User: What is the starting design, and how does it sit on its target?

Model: It is a 63-residue minibinder against an Mce protein from Mycobacteriaceae.

Target: MTIVETPSAQAAQEIPAAPPRRTRWRRAARATAVFGAAAVLAGSGYQSWLLYQQHLSGVAAREALDAATQYAVTLTTANPATVDRQISELLDRSTGTFHDRYAKQSSELRAMLVANQVTTSGTVVDSAVKSADATNATVLLFVEQTFTSAALKQAPAGRPEAPPDITAMAFSLRKVAGRWLVNDVAAGQQQR

Starting binder: DRKKRFNKERKEFYEKIIETIKKSDSENKEELIKFLEELYEDPDIDPASLFREFWLFVLFGPQ

A model of the two together, with the target as the first chain:
């Protein structure tokens, strides 16, 4: 009487186990690798952006130095025949408070230069870029300037030549619409 | 001789600079005239130095 049939062990295994430890380790390793790759890409992107900013600053420094040098030569080189053209050029290449100050002062410089038939010539003998970014720069120039005229005597006959007259000039420049304009010029007297 | 010519030329040039400044409408002309008067008290200052100091003063202010 009575054969008891026992359910097979297969019916007792219907509960799914957690994923094998080997699968969890592979998921963790993949997640770590993805995070590491993302960090490398983010770091590389940031590094590339920094190098690009350094490149732009180097270009800005060279452009600002060239603009300041040309401005300084024009500012210190004039004669009665050219002075009106040079004043117009200096105003066109300046901005801000320097533009307004020079516009007021240039008529006095012109009047004296014409009245005394003065020729002045300037040469940049040394330069340094103090700072530069894409839109602003500060440039230091050392300008040797000479003055000549029939009304001006530089030295009596027979005297040794005088030392060069050099003025240190600090130029503040701002890039406006693709052009480097002079925003300010300050000068210090060099000791002889 | 050279001393007399030097003194004459520097006086003539100084007077011409001062006259030109007096005719200007510069807002700093009284300071500039005082500055140049003080420079002119040096008996050895030459006309080129006077013009240079005038130029620097007008362009950059007192040095």
């Amino acid at each position: 009487m009575t054969i008891v049939e026992t359910p097979s062990a297969q019916a007792a295994q219907e509960i799914p186990a957690a994923p094998p430890r080997r699968t969890r380790w592979r998921r963790a390793a993949r997640a770590t690798a993805v995070f590491g790759a993302a960090a490398v890409l983010a770091g590389s992107g940031y590094q590339s952006w920094l190098l690009y900013q350094q490149h732009l600053s180097g270009v800005a420094a060279r452009e600002a130095l060239d603009a300041a040098t040309q401005y300084a030569v024009t500012l210190t080189t004039a004669n009665p025949a050219t002075v009106d053209r040079q004043i117009s050029e200096l105003l066109d290449r300046s901005t801000g408070t320097f533009h307004d100050r020079y516009a007021k002062q240039s008529s006095e410089l012109r009047a004296m230069l014409v009245a005394n038939q003065v020729t002045t010539s300037g040469t940049v003998v040394d330069s340094a870029v103090k700072s530069a970014d894409a839109t602003n720069a500060t440039v230091l120039l050392f300008v040797e300037q000479t003055f000549t005229s029939a009304a001006l005597k530089q030295a009596p006959a027979g005297r040794p030549e005088a030392p060069p007259d050099i003025t240190a000039m600090a130029f503040s420049l701002r890039k406006v619409a693709g052009r480097w304009l002079v925003n300010d010029v300050a000068a210090g007297q060099q000791q002889r | 001789d050279r001393k007399k010519r030097f003194n004459k030329e520097r006086k003539e040039f100084y007077e011409k600079i001062i006259e030109t400044i007096k005719k200007s409408d510069s807002e700093n002309k009284e300071e500039l005239i005082k500055f140049l008067e003080e420079l002119y008290e040096d008996p050895d200052i030459d006309p080129a130095s006077l013009f240079r100091e005038f130029w620097l003063f007008v362009l950059f202010g007192p040095q």

All structures and effects on binding here are computed predictions, not measurements. Residues mentioned with numbers up to 63 are the binder's, and higher numbers are the target's.

The binder's first helix lays Phe13, Ile17 and Thr20 against the target around Met112 and Asn116. Its third helix sets Phe51, Phe54, Trp55, Val58, Leu59 and Phe60 into a mostly hydrophobic surface of helices and strands, while Arg52 forms a salt bridge with Asp165. Each step edits the template, meaning the best design so far.

User: What happens with Glu12 to Ala and Phe51 to Tyr?

Model: The pair is predicted to stabilize the complex greatly and becomes the template. Tyr51 keeps the ring's packing on Met112, Val118 and Phe147 and adds a hydrogen bond to Asn116, so its hydroxyl plausibly suits this polar edge. Glu12 has no steady contact, and Ala12 only grazes Asn116. The pose also shifts, giving Glu9 hydrogen bonds to Asn116 and Ser149, so the credit cannot be divided.

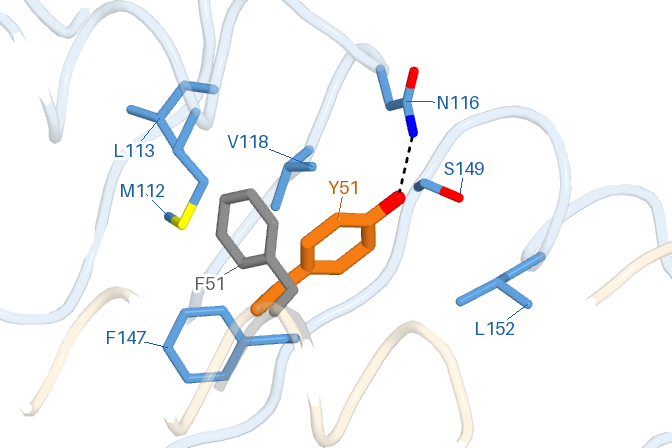
Phe51 to Tyr near Met112, Asn116, Val118 and Phe147, with the old side chain gray, the new one orange and target residues blue. Only one of the repeated predictions is pictured each time, with dashes for its possible hydrogen bonds; only those that persist from model to model count as bonds in the text.

User: And Ile17 to Asn with Arg52 to Lys?

Model: Predicted affinity is lower, so the template stays. Ile17 rests on Ala111 and Met112, whereas Asn17 keeps only Met112, and a polar amide probably suits that greasy patch less. Lys52 retains Phe147 and makes a salt bridge with Asp165, but the binder moves and Glu9 loses both hydrogen bonds.

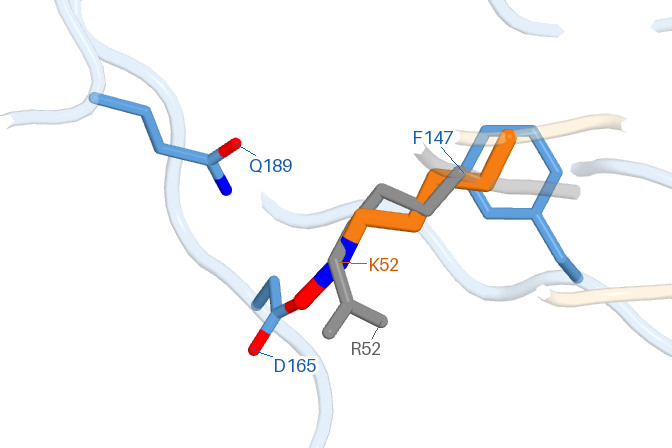
Arg52 to Lys beside Phe147 and Asp165.

User: What about Asp46 to Ser and Val58 to Ile?

Model: This ranks worse and is dropped. Ile58 meets the same Gln105, Glu108 and Leu109 as valine, and Ser46, in a loop, merely brushes Asp165 where aspartate has no steady partner. The pose shifts and Phe13 leaves Met112, but the local contacts explain little.

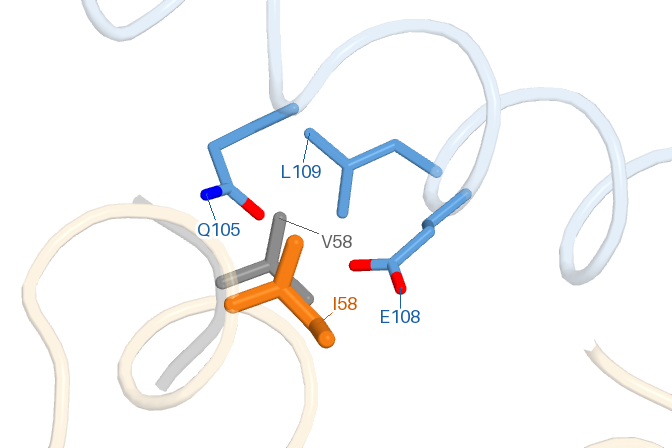
Val58 to Ile beside Gln105, Glu108 and Leu109.

User: Ser26 to Asn, together with Leu32 to Met?

Model: These are expected to hurt, and neither is kept. Loop residue Ser26 lightly touches Lys104, Gln105 and Glu108, while Asn26 skims only Gln105. Leu32, on the second helix, packs against Glu108, but Met32 has no lasting contact. Losing that support may contribute to the shifted pose.

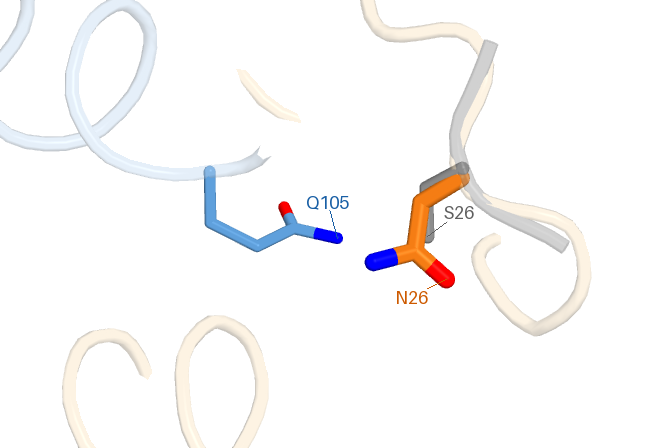
Ser26 to Asn near Gln105, with the old binder laid onto the new pose.

User: How do Glu9 to Gln and Trp55 to Tyr fare?

Model: They are computed to be strongly unfavorable, leaving the template as it is. Gln9 rests on Leu152 in place of glutamate's hydrogen bonds to Asn116 and Ser149. Trp55 spans Leu75, Thr76, Leu109, Met112, Gln145, Phe147 and Met169, while Tyr55 keeps only Phe147 and Gln145, hydrogen bonding to the latter. The pose moves too, and either edit could be responsible.

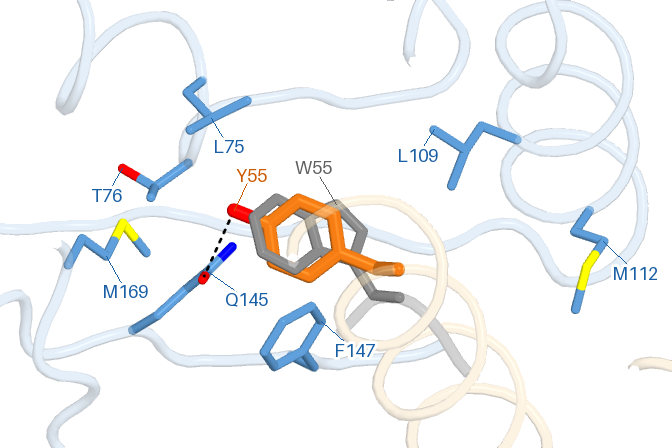
Trp55 to Tyr among Leu75, Leu109, Gln145, Phe147 and Met169.

User: What of Glu9 to Lys and Lys16 to Ala?

Model: Predicted affinity is much lower, so both are discarded. Lys9 reverses the charge and trades its hydrogen bonds for packing on Leu152. Ala16 cannot reproduce lysine's hydrogen bonds to Asn116 and the Ala115 backbone. Removing both polar anchors from the first helix is a likely cause.

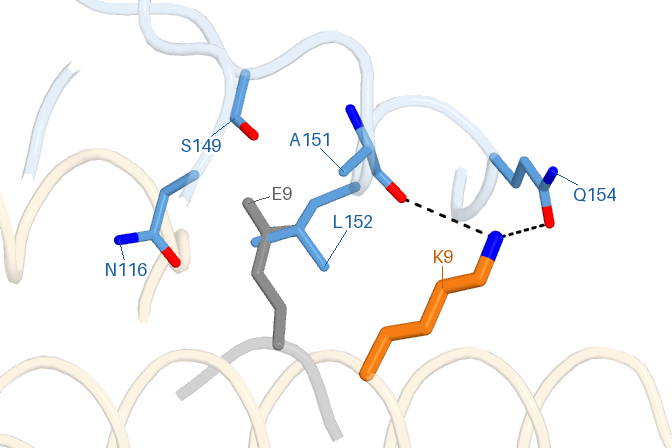
Glu9 to Lys near Asn116, Ser149 and Leu152.

User: And Thr20 to Leu with Phe60 to Met?

Model: The design ranks worse, and the template holds. Leu20 sits on Ala111 as threonine does, and Met60 covers the same strand residues as phenylalanine: Met169, Val185, Ala186 and Ala187. A rigid ring may fit there better than a flexible chain, though Ser24 also loses a hydrogen bond to Glu108.

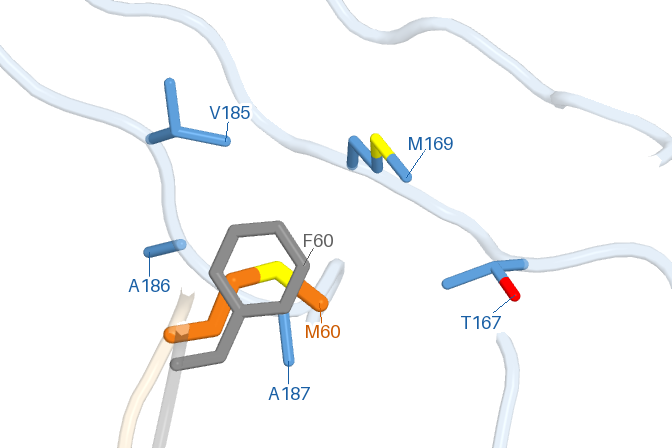
Phe60 to Met over Met169, Val185, Ala186 and Ala187.

User: What do Asn28 to Lys and Val58 to Met do?

Model: They are predicted to destabilize the complex and are not carried forward. Loop position 28 makes no steady contact either way. Met58 keeps valine's partners and adds a backbone hydrogen bond to Arg101, but the binder shifts, losing Glu9's bonds and Phe13's contact with Met112. The longer side chain may be harder to accommodate.

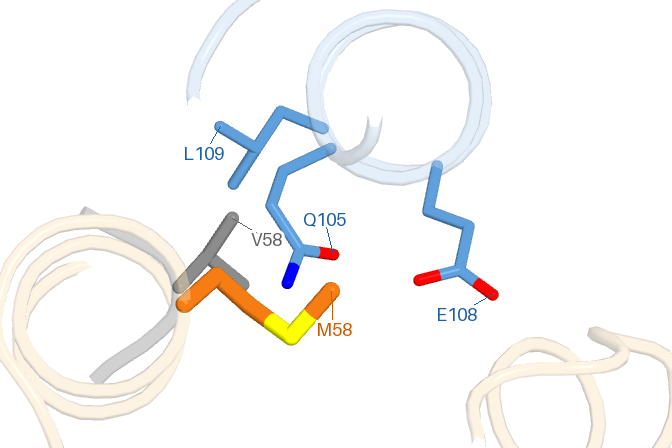
Val58 to Met beside Gln105, Glu108 and Leu109.

User: Phe13 to Met and Asp46 to Asn?

Model: This combination is computed to be unfavorable, so it is set aside. Phe13 lies on Met112 and Ala115, whereas Met13 lies on Asn116. Asn46 gains Leu152, but in the altered pose Glu9 loses its hydrogen bonds and Lys16 its bond to Ala115. The aromatic ring may help seat the first helix.

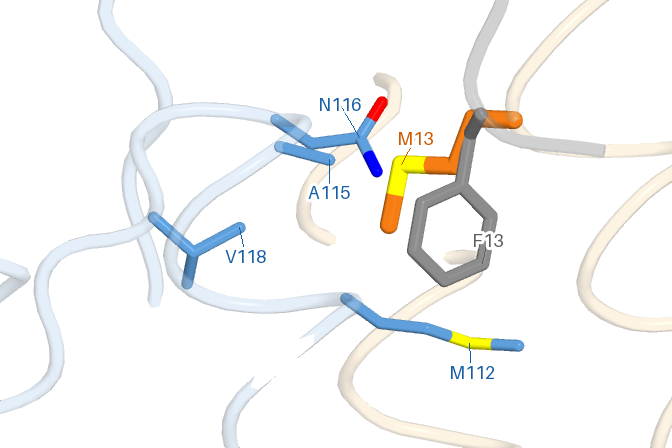
Phe13 to Met near Met112, Ala115 and Asn116.

User: What if Ile17 goes to Trp and Tyr51 back to Phe?

Model: That is expected to hurt badly, and the template is unchanged. Trp17 keeps Met112 but loses Ala111 despite its bulk. Phe51 gives up both the Asn116 hydrogen bond and Met112 as the pose shifts. This fits a useful role for tyrosine's hydroxyl, although the tryptophan could share the blame.

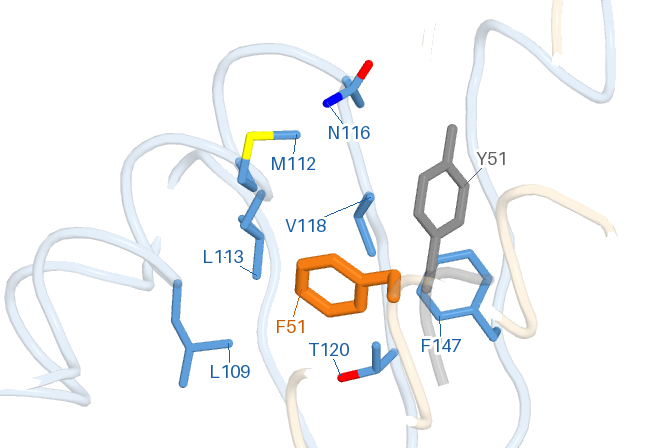
Tyr51 to Phe near Met112, Asn116, Val118 and Phe147.

User: How about Arg2 to Pro and Trp55 to Ser?

Model: Predicted affinity is higher, making this the new template. Position 2 has no steady contact before or after, and Ser55 gives up tryptophan's broad packing to just graze Leu109 and Met112. The binder resettles, with Glu9 losing its hydrogen bonds and Phe13 gaining Val118 and a backbone hydrogen bond to Asn116. A small residue might permit a fit that tryptophan and tyrosine obstruct, but the proline's share is unknown.

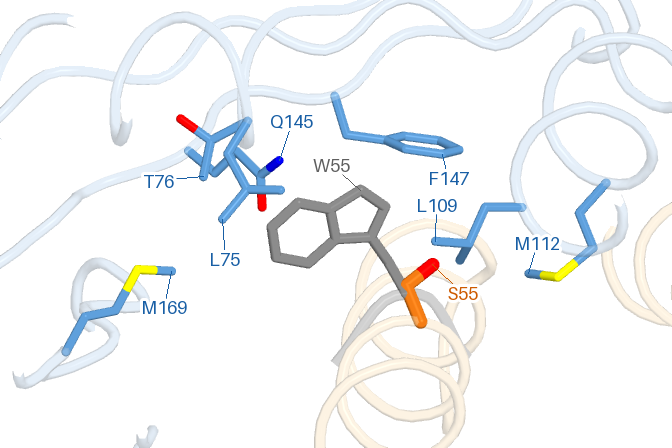
Trp55 to Ser near Leu109, Met112, Phe147 and Met169.

User: And Val58 to Thr with Phe60 to Ile?

Model: These rank far worse and are left out. Thr58 still meets Gln105 and Leu109, but brings a hydroxyl beside the leucine. Phe60 now covers Phe98, Val185 and Ala187, while Ile60 manages Val185 and Ala186. Added polarity and the lost ring are both plausible costs.

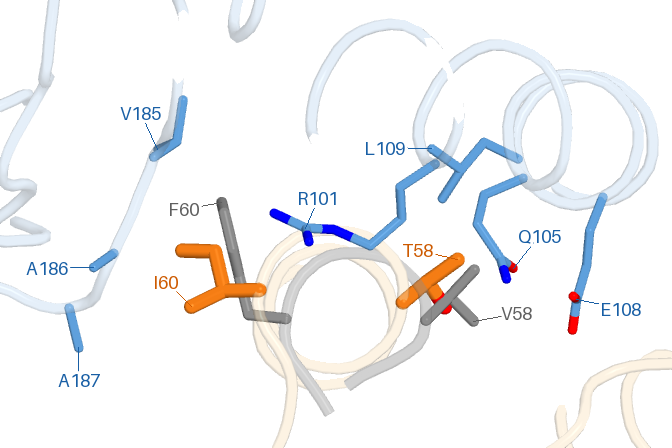
Phe60 to Ile and Val58 to Thr near Gln105, Leu109, Val185 and Ala186.

User: What about Phe13 to Asn and Pro47 to Ile?

Model: The pair is predicted to destabilize the complex severely, so the template stands. Phe13 nestles among Asn116, Val118, Phe147 and Leu152, but small, polar Asn13 hardly reaches Asn116 and Leu152. Ile47, at the start of the third helix, keeps Leu152 and swaps Phe147 for Asn116. The pose shifts, probably reflecting disruption of this shared hydrophobic cluster.

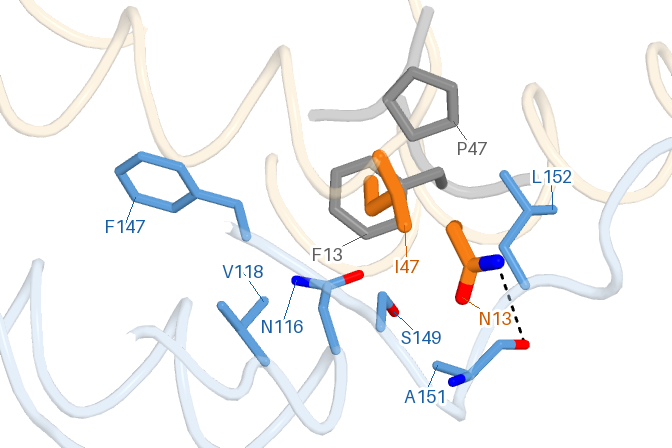
Phe13 to Asn and Pro47 to Ile around Asn116, Val118, Phe147 and Leu152.

User: Leu56 to His, along with Val58 to Ile?

Model: Predicted affinity is far lower, and neither edit is adopted. His56 keeps leucine's contact with Thr167, and Ile58 keeps Gln105 and Leu109. Elsewhere, Phe13 loses Leu152 and its hydrogen bond to Asn116. A more polar ring may suit position 56 poorly, but the unchanged partners leave the cause unclear.

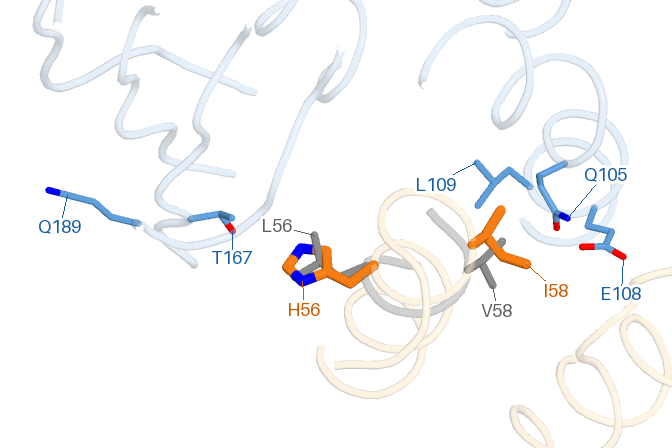
Val58 to Ile and Leu56 to His near Gln105, Leu109 and Thr167.

User: What happens with Leu59 to Ile and Phe60 to Ile?

Model: They are computed to be highly unfavorable, so the template remains. Ile59 keeps Leu109 and its backbone bond to Arg101, and exchanges Tyr102 for Leu75, Phe98 and Val185. Ile60 gains Ala186 and a backbone bond to Arg101 but again loses Phe98. Isoleucine branches close to the backbone, so two in a row may fit this helix end poorly despite the new contacts.

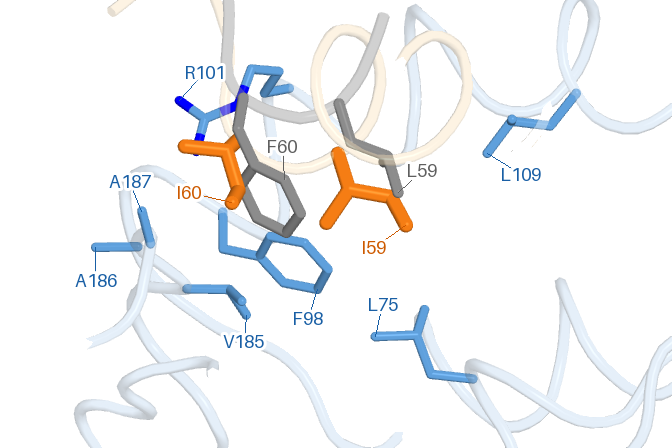
Leu59 to Ile and Phe60 to Ile near Leu75, Phe98, Leu109 and Val185.

User: And Ala48 to Ile with Val58 to Ile?

Model: These are expected to help, and both enter the template. Ala48 touches only Phe147, whereas Ile48 extends to Thr148 and Leu152. Ile58 adds Met112 to Gln105 and Leu109, and Tyr51 gains a hydrogen bond to the Leu113 backbone. Since Ile58 also appears in two pairs that rank worse, fuller hydrophobic packing at 48 is the likelier explanation, though it is never tested alone.

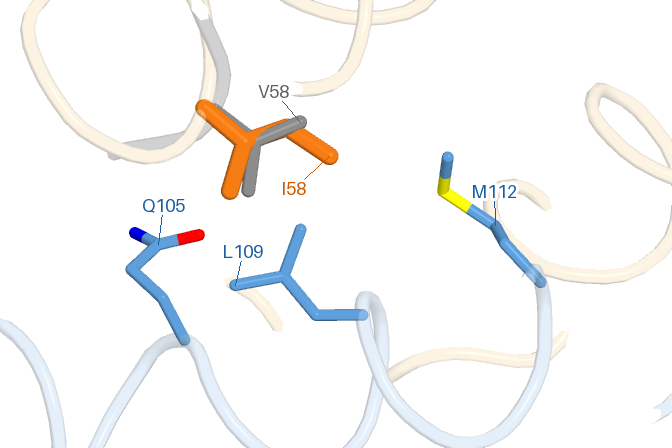
Val58 to Ile against Gln105, Leu109 and Met112.

User: Which design is best overall?

Model: That one, which carries Pro2, Ala12, Ile48, Tyr51, Ser55 and Ile58. It ranks far better than the start, and its interface is predicted with confidence.

Final binder: DPKKRFNKERKAFYEKIIETIKKSDSENKEELIKFLEELYEDPDIDPISLYREFSLFILFGPQ

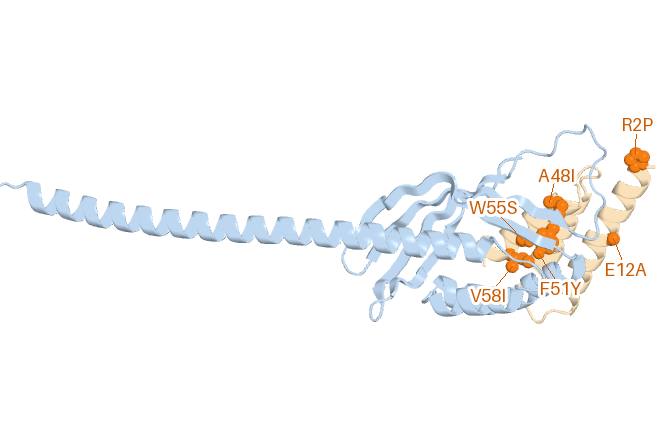
The whole final complex, with the target pale blue, the binder pale orange and side chains that differ from the start as orange spheres.

User: So what does this target want from a binder?

Model: The predictions favor hydrophobic coverage with polar contacts at its edges, though paired edits make each preference an inference. They favor Phe13, Pro47 and a larger aliphatic residue at 48 around the target's Leu152 and Phe147, and Ile17 on Met112. Tyrosine suits 51, where the ring packs on Met112, Val118 and Phe147 and a hydrogen bond forms with Asn116 or Leu113. Further along, they favor valine or isoleucine at 58 and leucine at 59 against Leu109, with Phe60 over Met169, Val185 and Ala187. At the rim, the best design retains Glu9, Lys16, Ser24 bonded to Glu108, and Arg52 paired with Asp165.

The predictions argue against polar replacements at 13, 17, 56 and 58, losing the ring at 13 or 60, and replacing Glu9 and Lys16 together. Nor is bulk needed everywhere: tryptophan at 55 touches a broad stretch of the target, yet the best-ranked design has a small serine there.